Q: The target is a SUKH-4 family immunity protein from Streptomyces: MEDEKLQLIELSNVDGWVSGLEGVLFVPGDPVFNVYQPVESVETIAIGSRRMIRFGRTGVFGALLVDLGSENVVQQIQGNPEVSLVNTSISAFNSCLEVLLDRLPLDELEDEDEEDERSGRVAREIESALKEIDPQAYTDDSFWCEVRWSVATGDFTS

The starting binder is a nanobody, numbered sequentially along its chain: DVQLVESGGGLVQPGGSLRLSCAASGRIRRIAAIGWFRQAPGKEREFVVAISYRGKTYDAVSLEGRFTISRDNAKNTVYLQINSLRPEDTAVYYCASARGGFFFDVNSELEYSYWGQGTLVTVSS

Computed backbone of the complex, before any changes:
Amino acid sequence: MEDEKLQLIELSNVDGWVSGLEGVLFVPGDPVFNVYQPVESVETIAIGSRRMIRFGRTGVFGALLVDLGSENVVQQIQGNPEVSLVNTSISAFNSCLEVLLDRLPLDELEDEDEEDERSGRVAREIESALKEIDPQAYTDDSFWCEVRWSVATGDFTS
Amino acid sequence: DVQLVESGGGLVQPGGSLRLSCAASGRIRRIAAIGWFRQAPGKEREFVVAISYRGKTYDAVSLEGRFTISRDNAKNTVYLQINSLRPEDTAVYYCASARGGFFFDVNSELEYSYWGQGTLVTVSS
């Protein structure tokens, strides 16, 4: 929120494809943040009849992409030909990442009950912010819903 | 961190029903899902059903809906109702808990960190 500037990964010229796309936030490859790891080199790929830019990895098996036609941010899980919505725009994706960066990781506490209760509370705060940013993208089976529940179960405490 | 204790196994006749219980204790707020697996003699352990922290259920397709999972949060206990029992259901049934992890594979036993001791179900004619 302050004056700190976060770096962007440029998407305006990828594999000779020139676009007006906004850049996606650069987040260091920190193991605590399995939500998004930038790729070393962004590339265009085809998924069915759609052209996309692959810019990141998510979890163990997922790729993060921008659909050049719709400008949606989507994920594709290894072995699944289908993509699913992450955010309705790069701007929304960047804003959702900032919600996480502002609140995570959580420090370990000596009292396990207090630590677990805090994880639940922080997860609810994150959920509220994500729904405000991009309500169409936040559904019960969505990417960000899975992130919210991972926070609640302590995945981001270290 | 998490302890799981199965109960309810036994000898049943084909066509019968059985309810297995999995009682969880310890650091239960870290449980993202509880799953049931089974291992028949001479076979690999296989996924049966699971229930997530959110209450979503996951079934192995081959079991044709004969296995129903439910949860009693007040008792920290998950139940597996097995109906229309067949001889091929004979196995040691294990409950297991997963901490989760972003996009975990509920069908893979590698996702489950804590396991119960197992309870034997024998279906004999």
């Amino acid at each position: 929120m302050e004056d700190e500037k976060l770096q962007l990964i440029e998407l305006s010229n990828v594999d000779g494809w020139v676009s007006g796309l906004e850049g996606v936030l650069f987040v260091p490859g920190d193991p605590v943040f399995n939500v998004y790891q930038p790729v070393e080199s962004v590339e265009t790929i085809a998924i069915g009849s759609r052209r996309m830019i692959r810019f990141g990895r998510t979890g163990v098996f997922g790729a993060l992409l921008v659909d050049l036609g719709s400008e949606n941010v989507v994920q594709q899980i290894q072995g699944n030909p289908e993509v699913s919505l992450v955010n309705t725009s790069i701007s929304a994706f960047n804003s959702c990442l900032e919600v996480l960066l502002d609140r995570l990781p959580l420090d370990e506490l000596e009292d396990e009950d207090e630590e677990d209760e805090r994880s639940g509370r922080v997860a609810r705060e994150i959920e509220s912010a994500l729904k405000e940013i991009d309500p169409q993208a936040y559904t019960d089976d969505s990417f960000w819903c899975e992130v919210r529940w991972s926070v609640a179960t302590g995945d981001f405490t270290s | 961190d998490v302890q799981l204790v199965e109960s309810g196994g036994g000898l049943v006749q084909p066509g019968g029903s059985l309810r297995l219980s999995c009682a969880a204790s310890g650091r239960i707020r870290r449980i993202a899902a509880i799953g049931w697996f089974r291992q028949a003699p001479g076979k690999e352990r296989e996924f049966v059903v699971a229930i997530s922290y959110r209450g979503k259920t996951y079934d192995a397709v081959s079991l044709e809906g004969r296995f129903t999972i439910s949860r009693d949060n007040a008792k920290n206990t998950v139940y597996l109702q097995i109906n229309s029992l067949r001889p091929e259901d004979t196995a040691v049934y294990y409950c297991a808990s997963a901490r989760g992890g972003f996009f975990f594979d509920v069908n893979s036993e590698l996702e489950y960190s804590y396991w119960g001791q197992g309870t034997l179900v024998t279906v004999s004619s």

A: All structures and outcomes here are model predictions, so experiments might show different effects on binding.

Q: The first round edits the binder at A32P in CDR1 and R99S in CDR3. Neither old residue has known contacts, because the starting design has no reliable pose. Is the pair likely to strengthen binding?

A: No, it probably weakens it. The variant has no reliable pose either, so contacts offer no explanation. The starting sequence remains the working design.

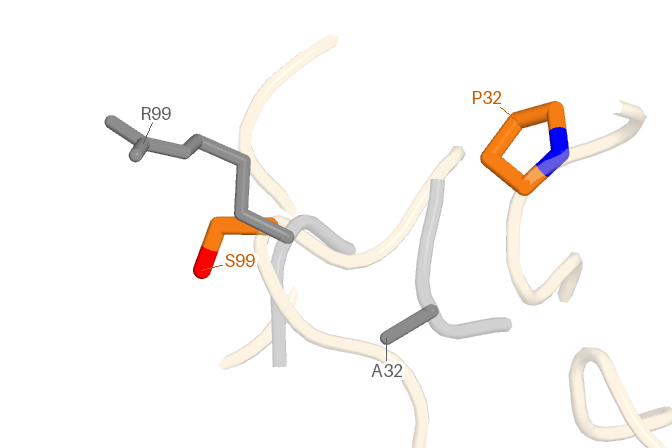
R99S and A32P, with old side chains gray and new ones orange; target residues, blue in close-ups, are too distant to appear here. Throughout, dashed lines are the polar contacts of just the one model drawn; the discussion ignores those that don't recur across predictions.

Q: Next come R54P in CDR2 and G101A in CDR3, again with no known contacts. Do they make the association less stable?

A: No, it is predicted to become far more stable, and both edits enter the working design. A defined pose appears, with P54 against the target's C145, E146 and W149, and A101 grazing E146 and S150 on the same helix. Both edits restrict backbone freedom and may shape the loops to fit, though their shares cannot be separated.

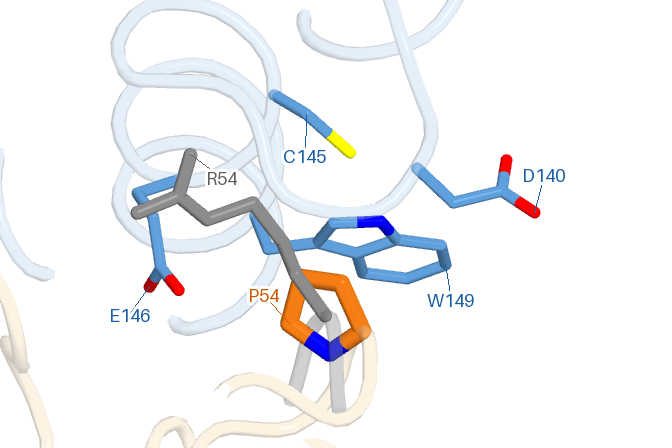
R54P with target residues D140, C145, E146 and W149.

Q: In CDR3, F102 packs against the target's Q75, F143 and E146, and D105 against its V60 and F61. Would a variant with F102L and D105N be preferred?

A: No, the working design is predicted to bind better. L102 shifts to the target's N34 and V147, and N105 keeps only F61. The binder's R27 trades one salt bridge for another, R30 loses one and R99 loses a hydrogen bond, so the cost may be spread across the interface.

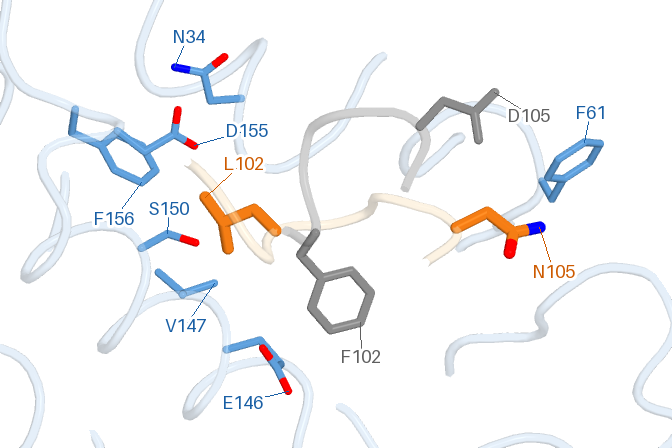
F102L and D105N with target residues including N34, F61, E146 and V147.

Q: The binder's F104 has no steady contact, while D105 lies on the target's V60 and F61. How does F104Q with D105Y compare with the working design?

A: It probably underperforms. Q104 reaches the target's I77, and Y105 packs against T58 and G59, hydrogen bonding to the G59 backbone. However, the binder's R27 loses its salt bridge to target D113. That loss, or leaving V60 and F61, may outweigh the additions.

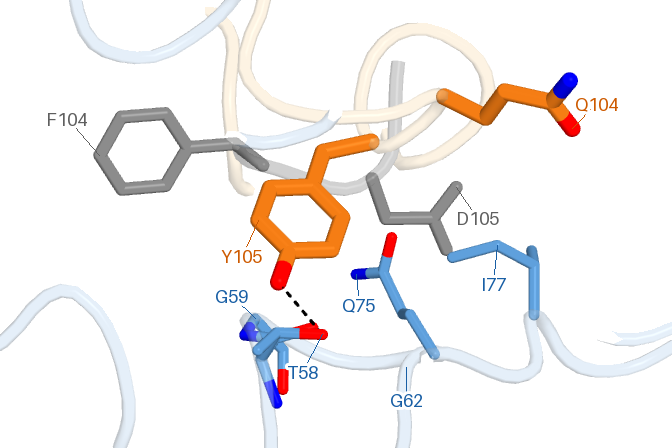
D105Y and F104Q with target residues T58, G59, Q75 and I77.

Q: R30 in CDR1 forms salt bridges with the target's E112, E115 and D116. R99 hydrogen bonds to target T153 and rests on G154. What would you expect R30K and R99K to do to binding?

A: Probably weaken it. K30 keeps E115 and D116 but drops E112, and K99 only skims T153 through D155. Lysine preserves the charge, but arginine's broad guanidinium group can engage more partners at once, which may matter at either site.

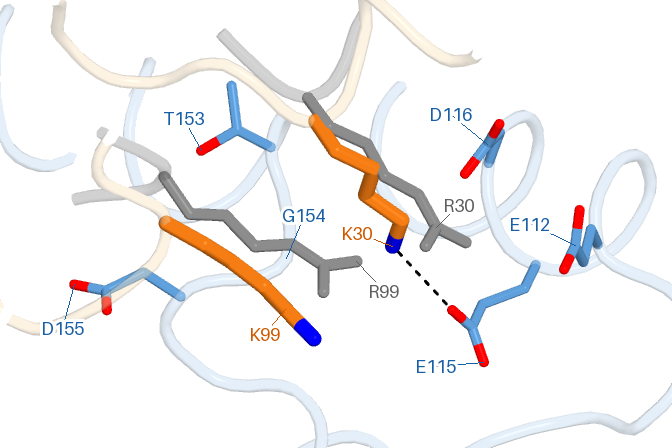
R30K and R99K with target residues E112, E115, D116 and T153.

Q: R27 in CDR1 pairs with the target's E112, D113 and D116, and R99 holds its T153. Are R27Y and R99T likely to strengthen binding?

A: No, they probably weaken it greatly, and the model no longer finds a dependable pose. Removing two positive charges that face an acidic surface is a plausible cause, though neither edit can be blamed alone.

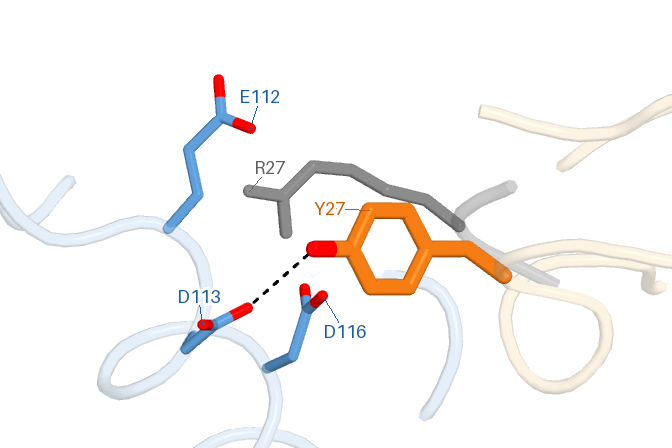
R27Y with target residues E112, D113 and D116.

Q: K56 in CDR2 only brushes the target's Q75, D141 and E146, while F102 packs against Q75, F143 and E146. Do K56R and F102N make the association less stable?

A: No, it is predicted to become more stable, and both are carried forward. R56 forms a salt bridge with the target's E146 and hydrogen bonds to Q75, S84 and the D141 backbone. N102 still lies against F143 and E146, and the binder's F47 gains contact with target F61. Arginine's reach into this polar patch is an attractive explanation, but N102 may contribute too.

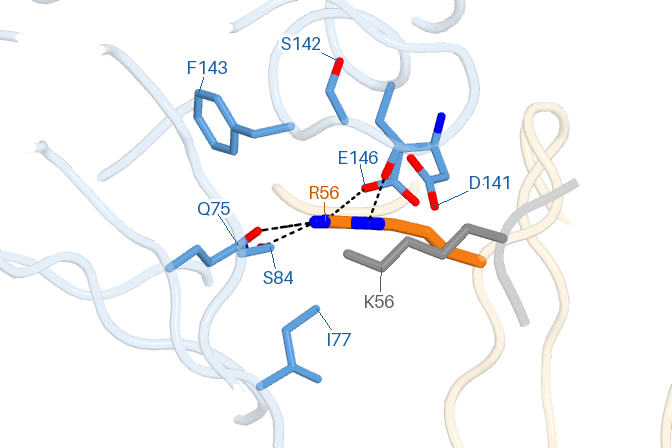
K56R with target residues including Q75, S84, D141 and E146.

Q: R29 in CDR1 rests on the target's D116, and F103 in CDR3 on its N34 and V35. Would a variant with R29S and F103P be preferred?

A: No, neither it nor the working design is predicted to bind better, so the edits are left out. S29 makes only glancing contacts, while P103 keeps the target's N34 and V35 and adds T58. Apparently position 29 can do without its charge, and a small nonpolar ring can serve at 103.

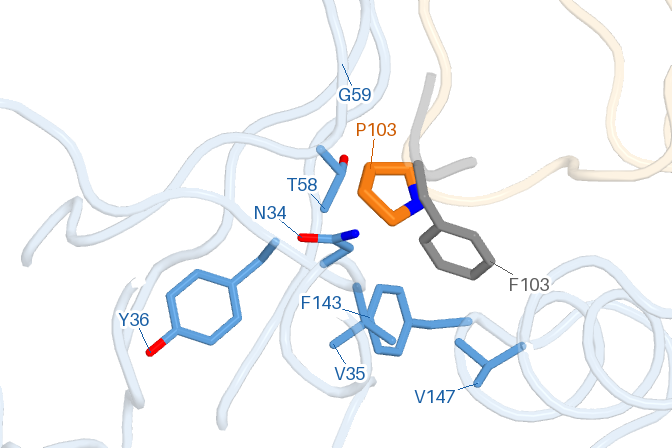
F103P with target residues including N34, V35 and T58.

Q: Y58 in CDR2 packs against the target's F61 and I77 and hydrogen bonds to its E146. G100 in CDR3 lightly touches target S150 and D155. How does Y58D with G100P compare?

A: It probably underperforms by a wide margin, with no trustworthy pose. Aspartate replaces a ring on a hydrophobic patch and brings negative charge near target E146, while proline could distort CDR3. Either might be enough.

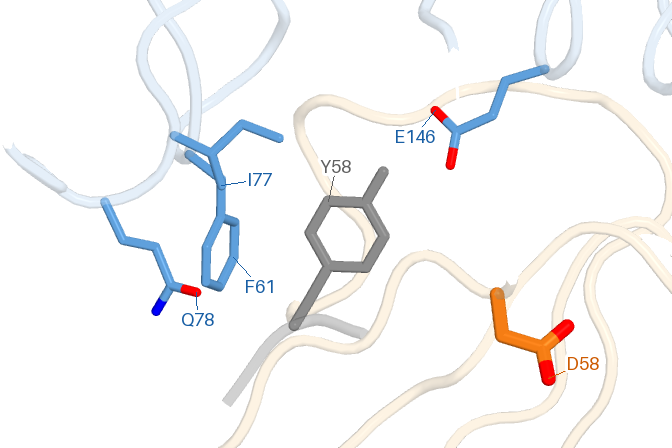
Y58D with target residues F61, I77, Q78 and E146.

Q: N107 in CDR3 lies against the target's F61. What would you expect N107Y to do to binding?

A: Probably nothing, and it is not kept. Y107 covers the target's F61 and I77, but the binder's F47 and V106 lose F61, and R30 loses its bridge to target E115. The ring seems to replace existing packing more than add to it.

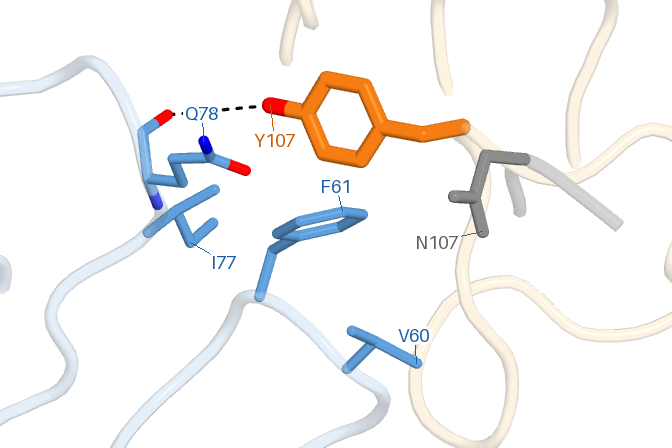
N107Y with target residues V60, F61, I77 and Q78.

Q: The binder's Y58 touches the target's F61, I77 and E146, and F103 touches its N34 and V35. Are Y58G and F103D likely to strengthen binding?

A: No, they probably weaken it sharply, leaving no reliable pose. Glycine removes the packing at 58, and aspartate puts a charge where phenylalanine and proline both fit. Both pairs that remove Y58 lose the pose, suggesting its ring matters, although a second edit clouds each case.

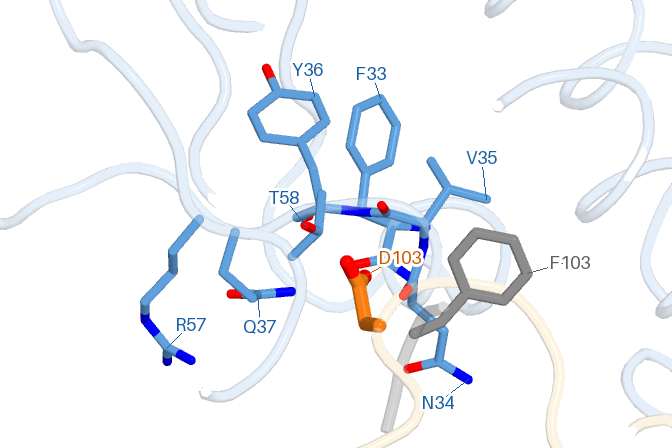
F103D with target residues including N34, V35, Y36 and T58.

Q: Y53 in CDR2 packs against the target's W149. Does Y53R make the association less stable?

A: No, predicted stability is about the same, so the working design stands. R53 also lies on W149, while the binder's S52 loses its packing against target E146. Arginine's flat, charged end can stack on tryptophan, which may let it substitute for tyrosine.

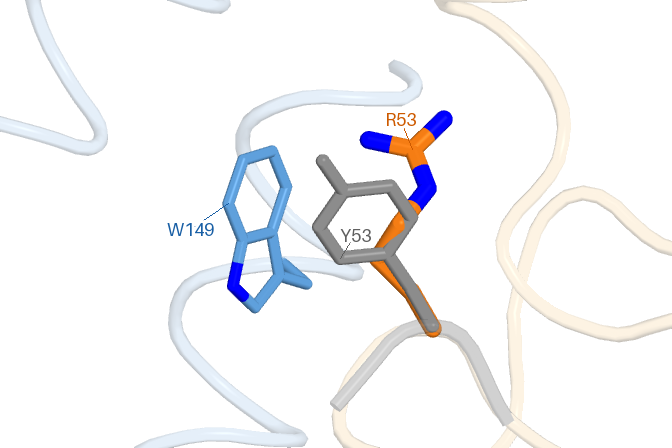
Y53R with target residue W149.

Q: The binder's R27 bridges to the target's E112, D113 and D116, and N107 touches its F61. Would a variant with R27N and N107K be preferred?

A: No, the working design is predicted to bind better. N27 offers just a hydrogen bond to target D116. K107 stays on target F61, but the binder's F47 and V106 lose it. The missing salt bridges are a likely cost, possibly compounded by thinner packing.

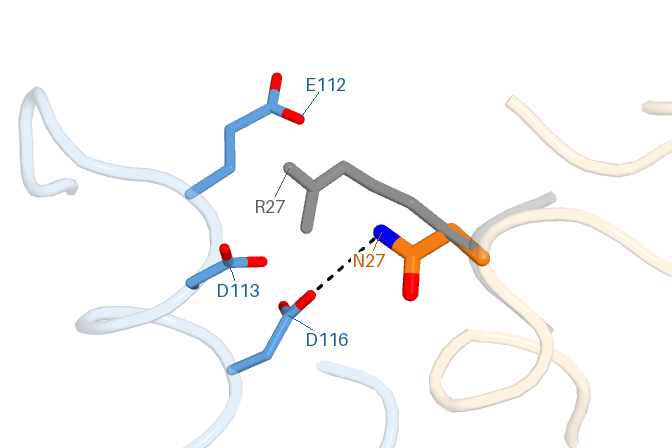
R27N with target residues E112, D113 and D116.

Q: A32 in CDR1 packs against the target's T153. How does A32G compare with the working design?

A: It probably outperforms it, and the edit is adopted. G32 hardly touches T153, yet the binder's R30 now packs against target D116, R56 reaches I77, and R99 hydrogen bonds to the G154 backbone. Y58 gives up its hydrogen bond to target E146. Removing the methyl group may give the neighboring loops room to settle.

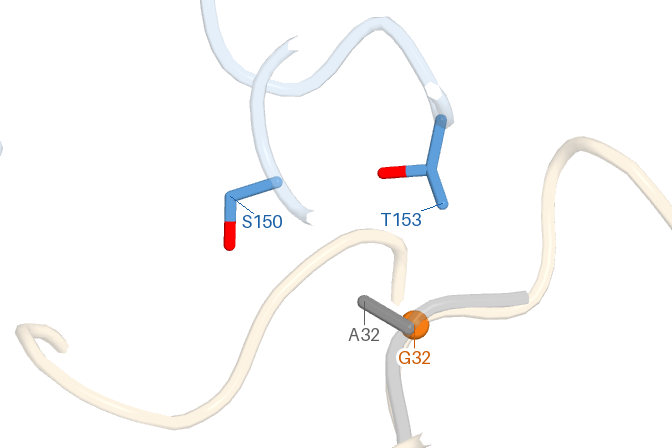
A32G with target residues S150 and T153.

Q: The binder's R30 bridges to the target's E112, E115 and D116, and S52 in CDR2 hydrogen bonds to its E146. What would you expect R30K and S52Q to do to binding?

A: Probably weaken it severely. K30 forms no salt bridges and only skims the target's D116 and T153, and the binder's R27 loses target D113. Q52 retains the bond to E146. Lysine again looks a poor substitute at 30, though glutamine's extra length may also disturb the fit.

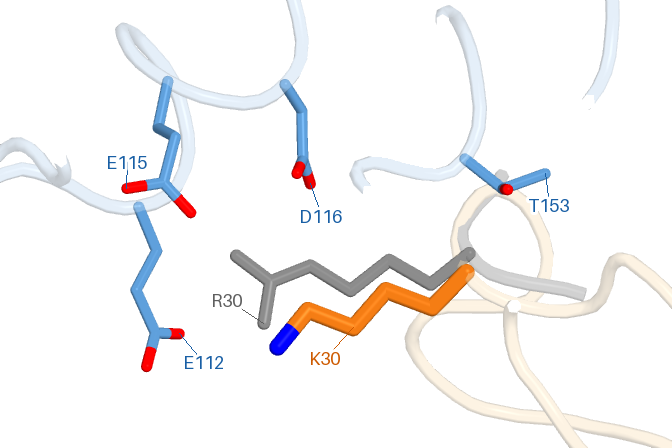
R30K with target residues E112, E115, D116 and T153.

Q: R30 has those same acidic partners, and the binder's D105 hydrogen bonds to the backbone of target V60. Are R30H and D105R likely to strengthen binding?

A: No, they probably weaken it a great deal. H30 makes no lasting contact, and R105 merely grazes V60. The binder's R29 picks up target E115 and F103 gains contacts, evidently without compensating. Histidine is shorter and mostly uncharged, while arginine cannot accept a hydrogen bond as aspartate does, so both edits may cost something.

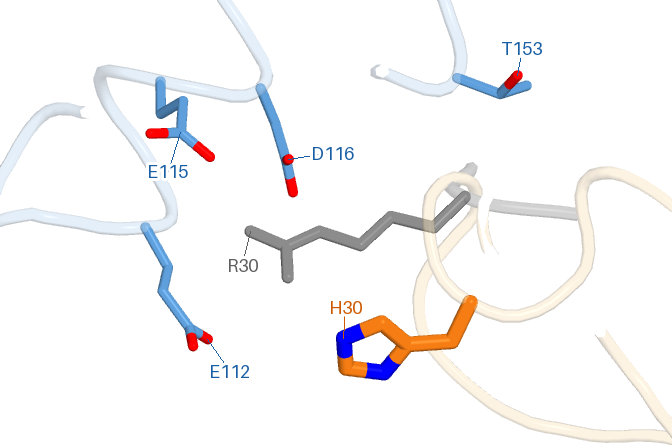
R30H with target residues E112, E115, D116 and T153.

Q: The binder's S52 hydrogen bonds to the target's E146, and Y53 rests on its W149. Do S52N and Y53R together make the association less stable?

A: No, it is predicted to become more stable, and both join the working design. N52 and R53 keep the same partners. In CDR3, the backbones of A101 and N102 gain hydrogen bonds to target S150, although R56 loses its bond to target D141. Y53R alone is neutral in the earlier round, so the gain may come from N52 or the combination, perhaps by seating CDR3 better.

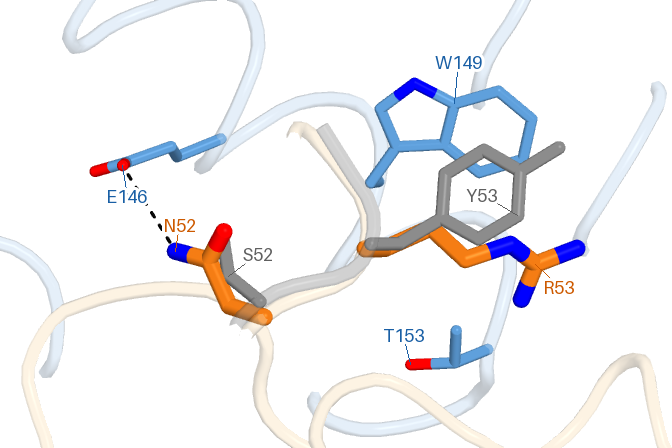
Y53R and S52N with target residues E146, W149 and T153.

Q: The binder's G32 lightly touches the target's T153, and N107 brushes its V60 and F61. Would a variant with G32P and N107G be preferred?

A: No, the working design is predicted to bind far better, and the variant has no dependable pose. Proline adds bulk and rigidity where even alanine fares worse than glycine, which may explain it, but N107G could share the blame.

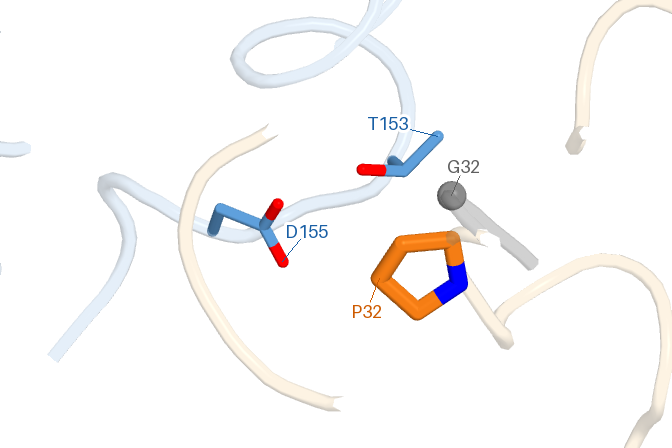
G32P with target residues T153 and D155.

Q: Which design is best overall?

A: The one carrying A32G, S52N, Y53R, R54P, K56R, G101A and F102N. It has a confidently modelled interface and is predicted to bind far better than the start: DVQLVESGGGLVQPGGSLRLSCAASGRIRRIGAIGWFRQAPGKEREFVVAINRPGRTYDAVSLEGRFTISRDNAKNTVYLQINSLRPEDTAVYYCASARGANFFDVNSELEYSYWGQGTLVTVSS

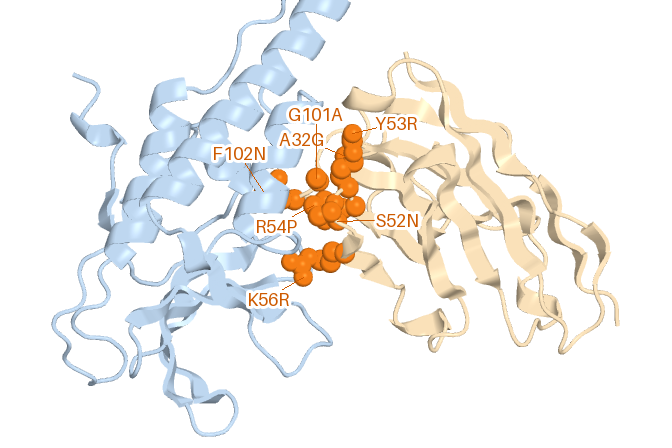
The whole final complex, with the target pale blue, the binder pale orange and side chains that differ from the start as orange spheres.

Q: What does this target want from a binder?

A: The predictions favor arginines at binder positions 27 and 30, facing the target's acidic E112, D113, E115 and D116. Along the target's helix from E146 to T153, they favor N52 and R56 as polar partners for E146, P54 and a flat side chain at 53 against W149, and compact A101 and N102 bonding to S150. The binder's R99 holds the end of that helix, and position 32 does best as glycine. Binder Y58 and V106 cover target F61, D105 sits against V60, and a nonpolar ring at 103 suits the patch around N34 and V35.

The predictions disfavor replacing the arginines at 27, 30 or 99, even with lysine where that is tried, as well as removing Y58, changing D105, or placing aspartate at 103 or proline at 32 or 100. These warnings all come from paired edits, so the blame for any single one remains uncertain.